The target is Beta-lactamase from Helicobacter pylori, and the sequence shown may be only one domain of it. The binder is a minibinder of 91 residues. All the structures and binding effects described here are computed predictions; none has been measured.

Target sequence: MAEPNPEELVDLGVKSIEAKDYIQAKKYFEKACDLKYGGGCGNLGVLYQKGEVVEKDLTKAAYFYSKACELKEGVGCKRLWSLYYYRYCSVR

The site centres on an exposed target strand, Tyr84 to Val91, with helix residues such as Leu58 and Trp81 close by. The starting binder lays its own strand 5 along that strand, pairing backbone to backbone from Phe55 to Lys63. Its helix 1 covers the same strand with Val75, Leu79 and Lys83, while Asp76 forms a salt bridge with the target's Arg87.

Starting binder sequence: MKIIELKGYKLEVEQRKENKLLVPFIVEAPSKKDPSKLIEVNAAINITKKEDGGFIIKAWVEKDNLSEETQEEIVDLGLELGKEVVKELFQ

Predicted complex (target, then binder):
């Protein structure tokens, strides 16, 4: 049988969340991220940021959000920067 | 990498692009979860040289386990350190 493509892996991960099989959800998202699918990496980032399935780990959340951002997943980029407080100033 | 000392901090200035510097720094700050404990916090400064000769200084810190007041204080410090870096290296 053909192996699920990365988008199907993310869908399976979401369905696993709905079925409360959080370990399986994490495995599906990991496979999708390993296949360079930004949605898989982004969903992994969410799991580490929330700490509901795995121990909360904002370093890993930032890592996986940055992977999603590099893979052109725009939500991943926004989520990465939401982890930080920042301000700017200008000088001459 | 260049090392400069400012306001008691030893700053390692990293050239990222021709017009961009990164200056990481570490501070101790009260934990939001347990304010009686100090935690080691990583922060950073980005300095961008504009075409008109001016500079944009960005300071940033992770929000996790820090009160809003502490976040503001660390970023205030980062902005001040960034201004000193500009003075030391470009003025």
């Amino acid at each position: 049988m053909a192996e699920p493509n990365p988008e199907e892996l993310v869908d399976l991960g979401v369905k696993s969340i709905e079925a409360k099989d959080y370990i399986q959800a994490k495995k599906y998202f990991e496979k999708a991220c390993d296949l360079k699918y930004g949605g898989g990496c982004g969903n992994l980032g969410v799991l580490y940021q929330k700490g509901e399935v795995v121990e909360k780990d904002l370093t890993k959340a930032a890592y996986f959000y940055s992977k999603a951002c590099e893979l052109k997943e725009g939500v991943g980029c926004k989520r990465l920067w939401s982890l930080y407080y920042y301000r700017y100033c200008s000088v001459r | 990498m260049k090392i400069i000392e400012l306001k008691g901090y030893k700053l390692e200035v990293e050239q990222r692009k021709e017009n961009k510097l990164l200056v990481p720094f570490i501070v101790e700050a009260p934990s939001k979860k347990d304010p009686s404990k100090l935690i080691e916090v990583n922060a950073a400064i980005n300095i961008t040289k504009k075409e008109d000769g001016g500079f944009i200084i960005k300071a940033w810190v992770e929000k996790d386990n820090l009160s809003e007041e502490t976040q503001e204080e660390i970023v205030d410090l980062g902005l001040e350190l960034g201004k000193e870096v500009v003075k030391e290296l470009f003025q």

Binder residue 56 sits in the middle of strand 5. What happens when a branched, greasy side chain becomes a branched, partly polar one, Ile56→Thr?

The mutation is predicted to be neutral, and the best design so far keeps Ile56. Ile56 packs against the target's Tyr88, whereas Thr56 makes only slight contact with Tyr88, Cys89 and Ser90. Losing that packing costs little here, which suggests that this position contributes modestly.

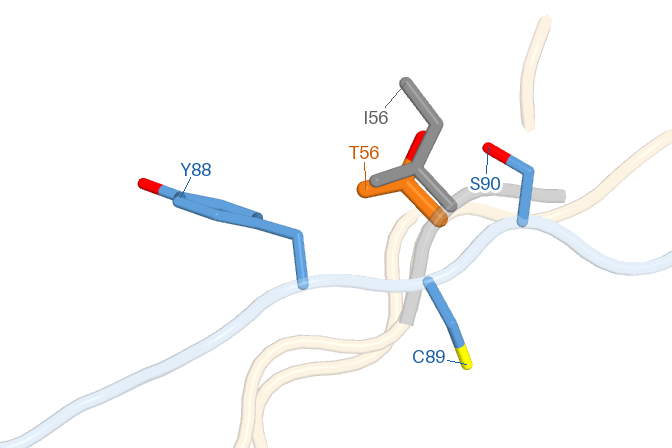
Close-up of Ile56→Thr near the target's Tyr88, Cys89 and Ser90, with the old side chain in gray, the new one in orange and the target's residues in blue. The close-ups each come from a single predicted structure, whose polar contacts are dashed; some don't hold up in repeat predictions, and the text doesn't count them.

Near the end of strand 5, binder residue 62 is a charged glutamate. How does the design fare with a rigid, uncharged ring there, Glu62→Pro?

It scores above the best design so far, so Pro62 is carried forward. Both side chains pack on the target's Tyr84, and the neighbouring Val61 now packs on Tyr85 as well. A likely reason is that a nonpolar ring suits an aromatic neighbour better than a carboxylate does.

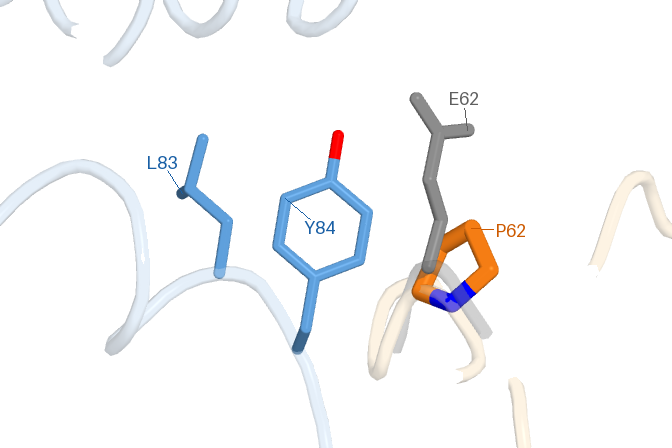
Close-up of Glu62→Pro, with the target's Leu83 and Tyr84.

Three mutations now arrive together: Pro62→Ala on strand 5, Asp64→Phe in the loop after it, and Lys83→His on helix 1. Does the set help?

The trio is predicted to weaken binding, and none of it is kept. Each new side chain still reaches its predecessor's partner: Ala62 touches Tyr84, Phe64 touches Leu58 and His83 touches Val91. The losses lie elsewhere, as Val61 leaves Tyr85 and Leu79 leaves Tyr88. Alanine offers less surface than proline, which may contribute, but the three effects cannot be separated.

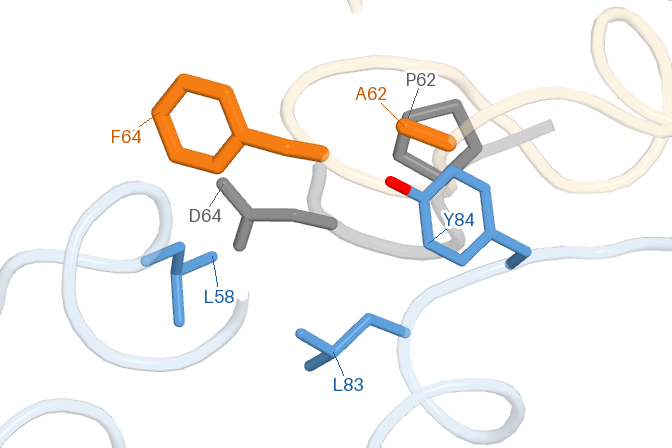
Close-up of Pro62→Ala and Asp64→Phe, with the target's Leu58, Leu83 and Tyr84.

Next come Arg16→Met on strand 2 and Trp60→Phe on strand 5. Can a smaller aromatic ring and an uncharged side chain improve the fit?

The pair is expected to be a stronger binder, and both mutations join the best design so far. Arg16 has no steady target contact, while Met16 packs on Tyr63. Trp60 packs on Trp81, Tyr84 and Tyr86; Phe60 gives up Trp81 but reaches Ala62, Ser66 and Leu80. New salt bridges link the binder's Glu14 to Lys60 and its Lys17 to Asp34. The smaller ring may settle more easily among these helix residues, though the pair's effects are not isolated.

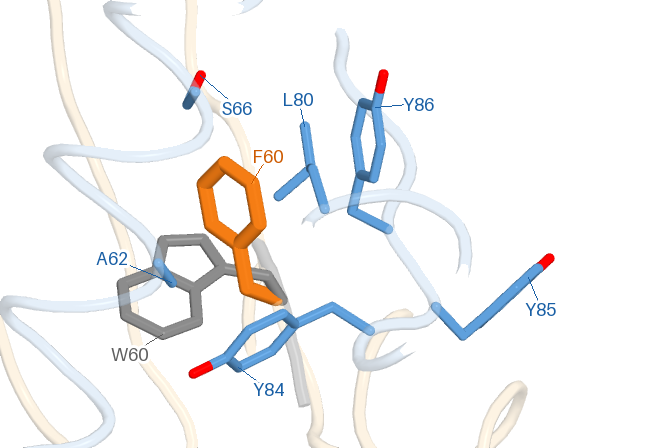
Close-up of Trp60→Phe, with the old binder laid onto the new pose and the target's Ala62, Ser66, Leu80, Tyr84, Tyr85 and Tyr86.

Binder residue 83 lies towards the end of helix 1. What does replacing its long charged chain with an aromatic one, Lys83→Tyr, do?

This round comes out neutral, so Lys83 stays. Both side chains pack on the target's Val91, but with Tyr83 in place the binder's Phe55 no longer does. One contact with Val91 may simply be traded for another.

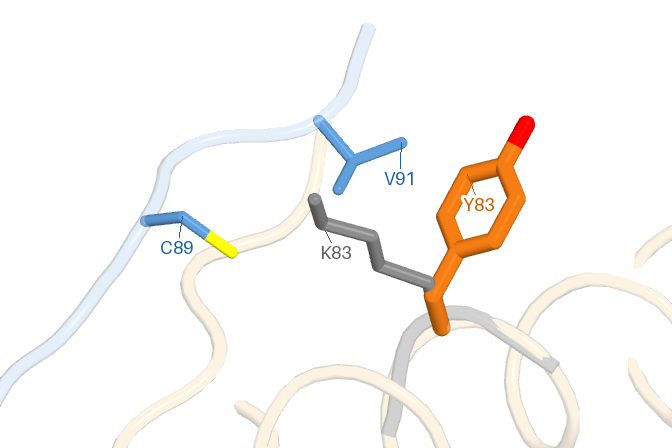
Close-up of Lys83→Tyr, with the target's Cys89 and Val91.

Two neighbours at the centre of strand 5 change at once, Ile56→Met and Ile57→Lys. Will the strand tolerate it?

The double mutation is predicted to be strongly deleterious, and it is dropped. Ile56 packs on Tyr88; Ile57 packs on Cys89 and Val91 and pairs with Cys89 through its backbone. The model of the variant is too uncertain for its new contacts to be read. A plausible culprit is the lysine, which puts a charge where a greasy side chain met nonpolar neighbours, but the two changes are not separated.

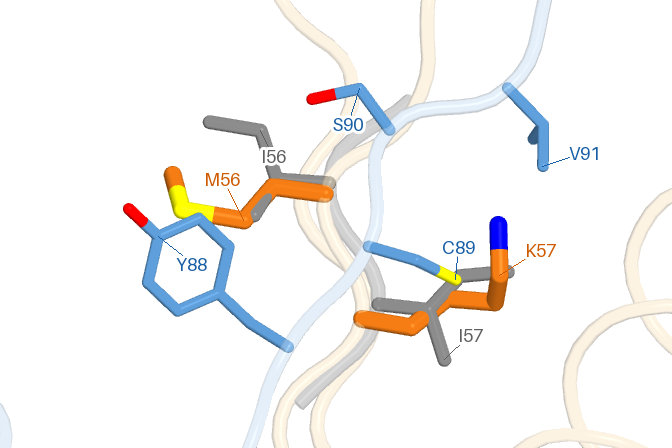
Close-up of Ile57→Lys and Ile56→Met, with the variant laid onto the earlier design's pose and the target's Tyr88, Cys89, Ser90 and Val91.

What if residue 56 changes more gently, losing a single carbon in Ile56→Val?

The effect is predicted to be neutral, and Ile56 remains for now. Valine packs on Tyr88 just as isoleucine does. The two side chains are alike in shape and polarity, so a small difference is unsurprising.

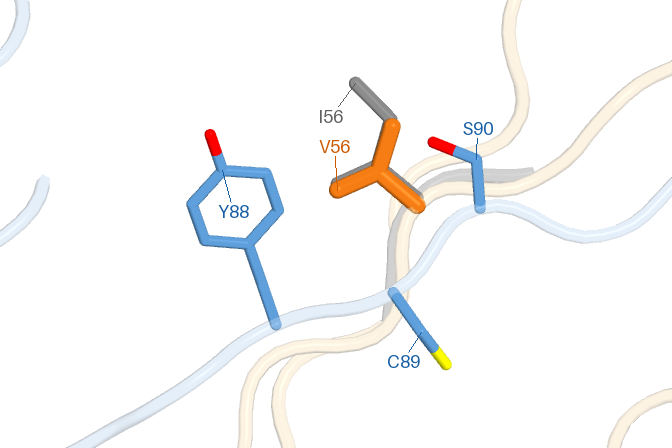
Close-up of Ile56→Val, with the target's Tyr88, Cys89 and Ser90.

Two larger aromatics are tried together: Lys20→Phe on strand 3 and Val75→Tyr on helix 1. Does extra bulk pay?

The variant scores far below the best design so far and is rejected. Before the change, Lys20 packs on Tyr63 and forms a salt bridge with Glu70, while Val75 packs on Tyr85 and Arg87. Afterwards the predicted placement is not reliable enough to assign contacts. Losing the charge partner of Glu70 and crowding the helix are both possible causes, and this round cannot choose between them.

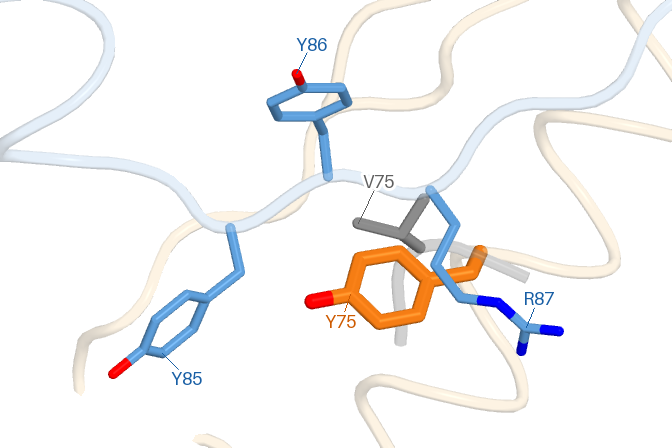
Close-up of Val75→Tyr, with the target's Tyr85, Tyr86 and Arg87.

How much does the side chain of binder residue 61 on strand 5 matter, if Val61→Ala trims it almost away?

Very little, it seems: the mutation is predicted to be neutral, and Val61 is retained. The packing on Tyr85 disappears, but the backbone hydrogen bond with that same residue survives. That bond may be the more important part of this contact.

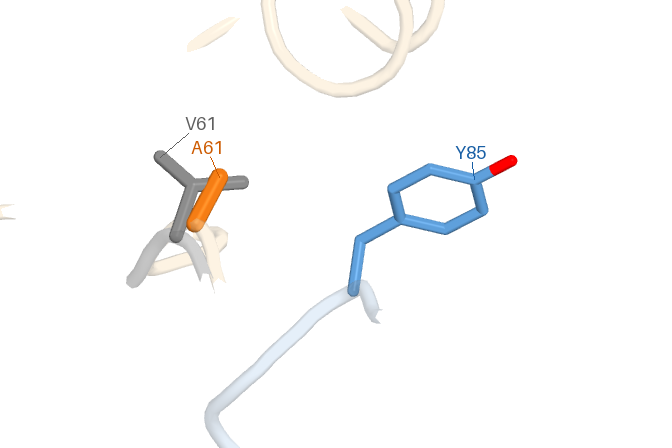
Close-up of Val61→Ala, with the target's Tyr85.

Three mutations share the next round: Met1→Ser at the start of the chain, Lys20→Thr on strand 3 and Ile56→Val on strand 5. What do they do together?

Together they are predicted to strengthen binding, and all three are carried forward. Residue 1 has no steady target contact before or after. Thr20 still packs on Tyr63 but gives up the salt bridge with Glu70, and Val56 now makes only slight contact with Tyr88, Cys89 and Ser90. Elsewhere, the binder's Glu18 gains a salt bridge with Lys67, while Val61 loses its packing on Tyr85. The new charge pair may help, but the gain cannot be assigned to any one mutation.

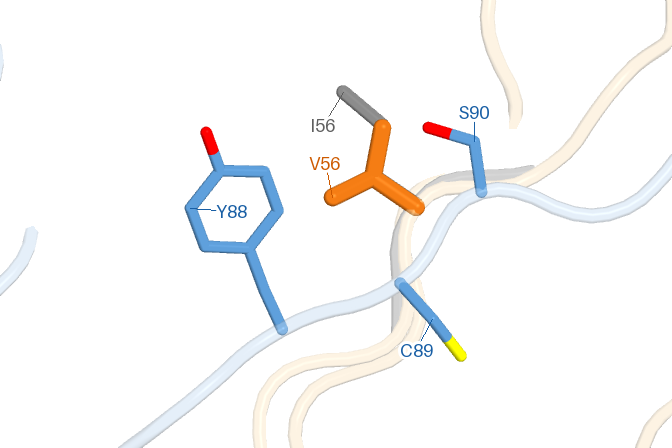
Close-up of Ile56→Val, with the target's Tyr88, Cys89 and Ser90.

Glu14 sits on strand 2, at the edge of the interface. What follows if its charge is removed with Glu14→Ser?

This single change is predicted to be strongly deleterious, so Glu14 stays. Its salt bridge with Lys60 is lost, and Ser14 has no steady target contact. Nearby, Met16 leaves Tyr63, and the salt bridges from Lys17 to Asp34 and from Glu18 to Lys36 vanish. New contacts by Phe60, Lys63 and Asp64 do not make up for this. Serine is too short and carries no charge to hold a lysine, which probably matters here.

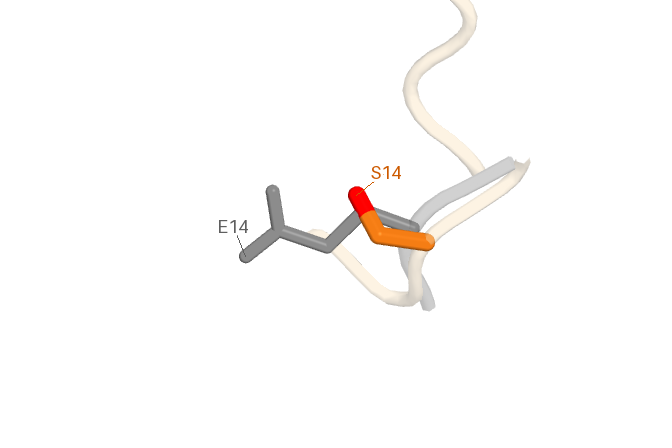
Close-up of Glu14→Ser, with the old binder laid onto the new pose and no target residue close enough to be drawn.

Now Met16→Glu on strand 2, Lys58→Thr on strand 5 and Glu72→Asp on helix 1 are made together. Is the new arrangement of charges an improvement?

The trio scores below the best design so far and is set aside. Glu16 still packs on Tyr63, and Asp72 keeps its contacts with Tyr85 and Arg87. Thr58, however, loses the salt bridge that Lys58 makes with Glu70, though it still packs on Tyr88. The binder's Glu18 also loses its salt bridges with Lys36 and Lys67. Missing charge pairs are a reasonable explanation, with the blame shared among three mutations.

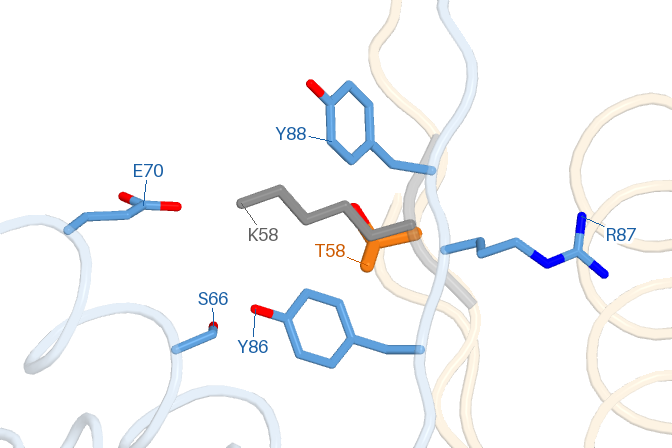
Close-up of Lys58→Thr, with the target's Ser66, Glu70, Tyr86, Arg87 and Tyr88.

The binder's last residue, in a loop, gains a negative charge in Gln91→Glu. Does that help?

It is expected to be a far weaker binder, and Gln91 is kept. Gln91 touches Arg92 only slightly, and Glu91 has no steady contact at all. Leu22 also loses its packing on Tyr63, while Met16, Asn46 and Lys58 pick up new contacts. An acid near an arginine would usually look favourable, and these contacts do not explain so large a drop.

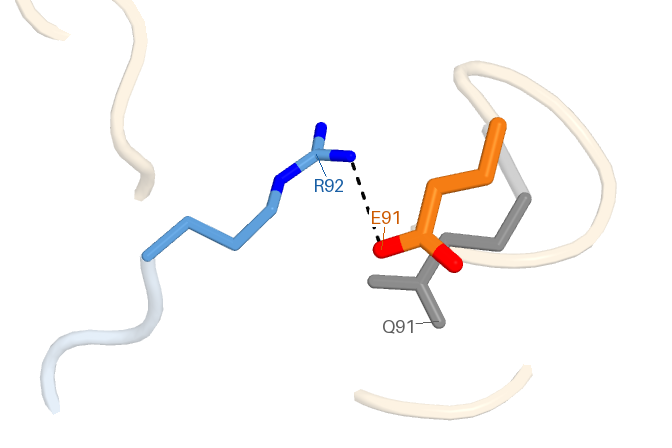
Close-up of Gln91→Glu, with the target's Arg92.

Is it the ring at binder residue 60 that counts, or just greasy bulk? Phe60→Met puts the question directly.

The mutation is predicted to weaken binding greatly, and Phe60 remains. Phenylalanine packs on Ala62, Ser66, Leu80 and Tyr86; methionine keeps only Tyr86. The salt bridges from Glu14 to Lys60 and from Lys17 to Asp34 are lost too, as is Met16's packing on Tyr63. A flexible chain probably fills this place less well than a flat aromatic ring.

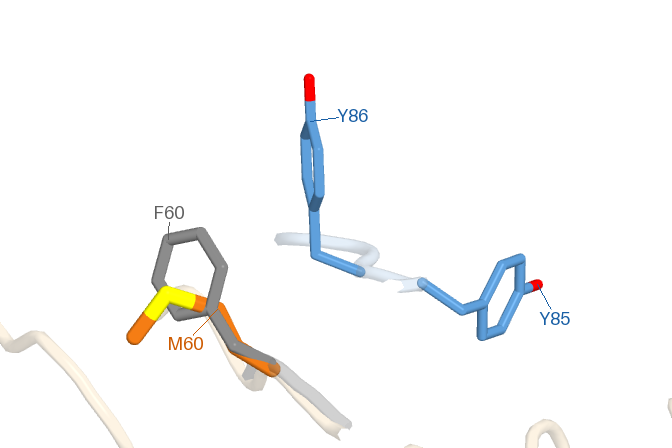
Close-up of Phe60→Met, with the old binder laid onto the new pose and the target's Tyr85 and Tyr86.

Gly53→Lys, at the start of strand 5, is paired with Val75→Leu on helix 1. What does the pair achieve?

It is predicted to be deleterious, and neither mutation is adopted. Leu75 keeps Tyr85 and Arg87 and adds Tyr86, so its own contacts do not look worse. Lys53, like Gly53, only grazes Arg92, and Glu72 loses its hydrogen bond and packing with Tyr85. Placing a lysine near an arginine brings like charges together, which may hurt, but the pair is not separated.

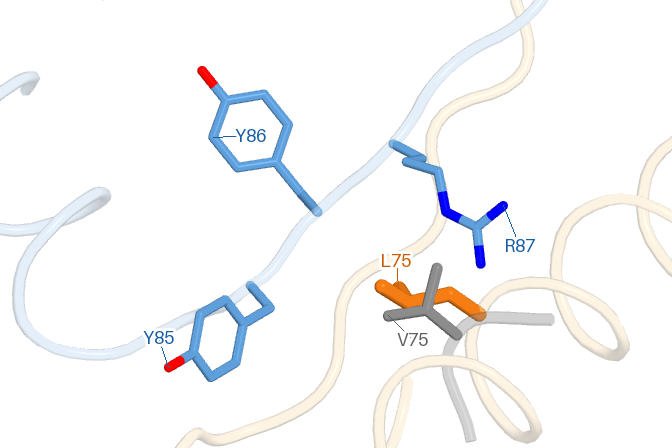
Close-up of Val75→Leu, with the target's Tyr85, Tyr86 and Arg87.

On strand 2 a charge is reversed, Lys17→Glu, while on strand 4 a polar side chain becomes greasy, Asn46→Val. How does the combination fare?

It scores above the best design so far, and both mutations are kept. Lys17 forms a salt bridge with Asp34; Glu17 instead forms them with Lys36 and Lys67. Val46 packs on Tyr63, which Asn46 hardly meets, and the backbone of Ala43 gains a hydrogen bond to Thr59. In exchange, Glu18 loses its own bridges to Lys36 and Lys67, and Thr20 loses its packing on Tyr63. Negative charge suits this lysine-bearing patch, though the two mutations' shares are unknown.

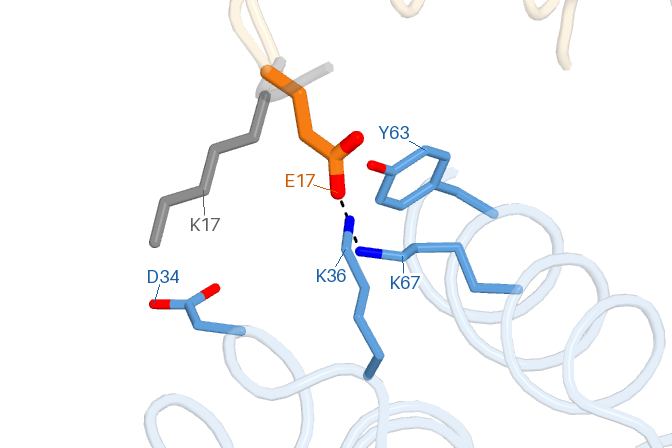
Close-up of Lys17→Glu, with the target's Asp34, Lys36, Tyr63 and Lys67.

Can the edge of the sheet take small polar residues, with Pro24→Ser on strand 3 and Asn42→Thr on strand 4?

The pair is predicted to be neutral, so Pro24 and Asn42 stay. Ser24 packs on Thr59 as Pro24 does, and Thr42 keeps a slight contact with Thr59 but not with Leu58. Ala43 loses its backbone hydrogen bond to Thr59, while Val61 gains packing on Tyr85. These small changes may roughly cancel.

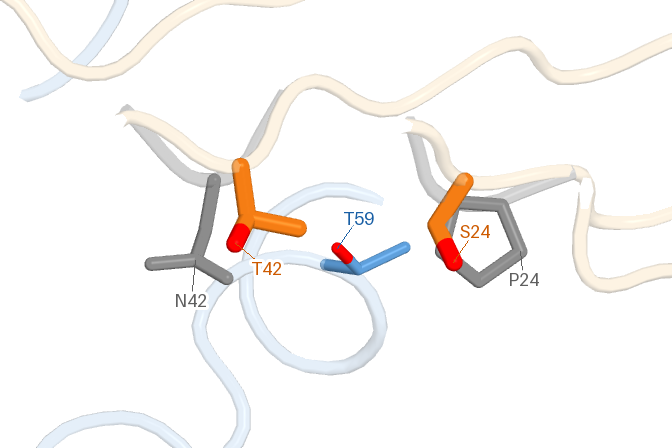
Close-up of Pro24→Ser and Asn42→Thr, with the target's Thr59.

What if strand 5 becomes greasier through Lys58→Leu, while helix 1 takes a shorter, charged side chain through Gln71→Asp?

The double mutation is expected to be a weaker binder and is not kept. Lys58 forms a salt bridge with Glu70 and packs on Tyr88; Leu58 has no such bridge and only slight contact with Tyr86, Arg87 and Tyr88. Asp71 still packs on Tyr85. An uncharged leucine cannot answer Glu70, which fits the result without proving the cause.

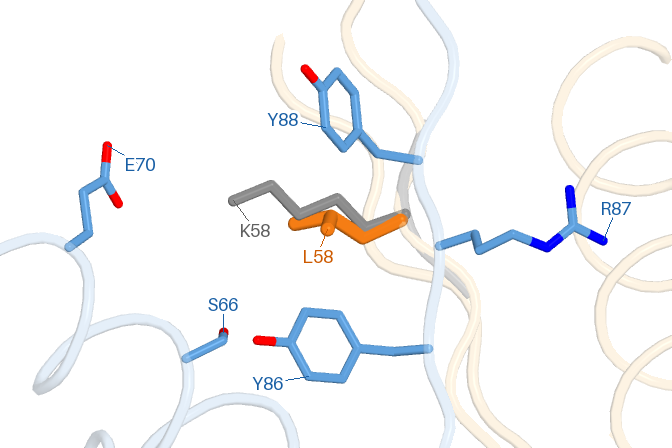
Close-up of Lys58→Leu, with the target's Ser66, Glu70, Tyr86, Arg87 and Tyr88.

Two polar residues turn greasy together: Thr20→Ile on strand 3 and Glu72→Leu on helix 1. Does the interface respond?

Hardly: the pair is predicted to be neutral, and the best design so far is unchanged. Ile20 grazes Tyr63 as Thr20 does, and Leu72 packs on Tyr85 as Glu72 does, while Val75 adds a contact with Tyr86. Contact with Tyr85 evidently does not require a charge at residue 72.

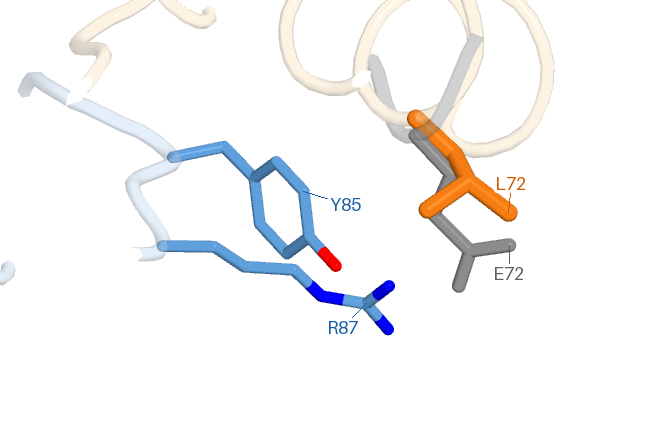
Close-up of Glu72→Leu, with the target's Tyr85 and Arg87.

Which design stands at the end? It is the one completed by Lys17→Glu and Asn46→Val, which also carries Met1→Ser, Arg16→Met, Lys20→Thr, Ile56→Val, Trp60→Phe and Glu62→Pro. It is predicted to be a far stronger binder than the start, and its modelled interface is confident.

Final binder sequence: SKIIELKGYKLEVEQMEENTLLVPFIVEAPSKKDPSKLIEVNAAIVITKKEDGGFVIKAFVPKDNLSEETQEEIVDLGLELGKEVVKELFQ

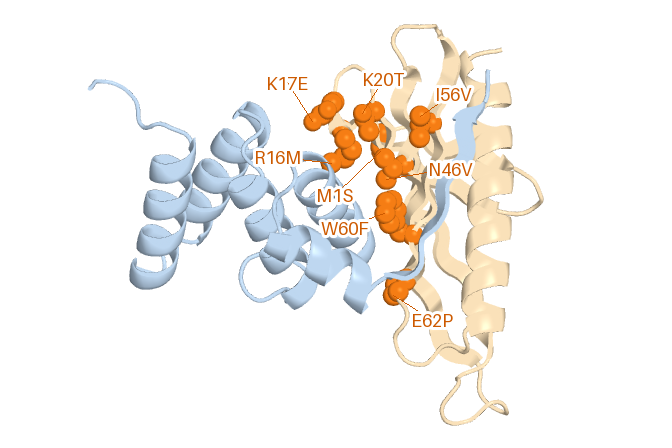
The whole final complex, with the target in pale blue, the binder in pale orange and the side chains that differ from the start as orange spheres.

What, then, does this target want from a binder? The predictions favor a strand running along Tyr84 to Val91, paired through the backbones of binder residues 55, 57, 59, 61 and 63. Residue 60 wants an aromatic ring, with phenylalanine clearly favored over methionine. Residue 62 does better with proline than with glutamate. Residue 57 probably wants to stay greasy, while 56 and 61 tolerate trimming.

Around that strand, charge should answer charge. Glu14 facing Lys60 has the clearest support, since its loss alone is costly. Glu17 facing Lys36 and Lys67, and Lys58 facing Glu70, fit the same pattern, but their evidence comes from combined mutations. Tyr63 appears to welcome greasy neighbours such as Met16 and Val46, with the same caution. On helix 1, Val75 is best left alone, because both rounds that enlarge it do worse, though never by itself; residues 72 and 83 seem more forgiving.

The things to avoid are removing the acid at 14, swapping the ring at 60 for a flexible chain and, more tentatively, placing a lysine at 57. Gln91 is also best kept, even though its contacts do not show why.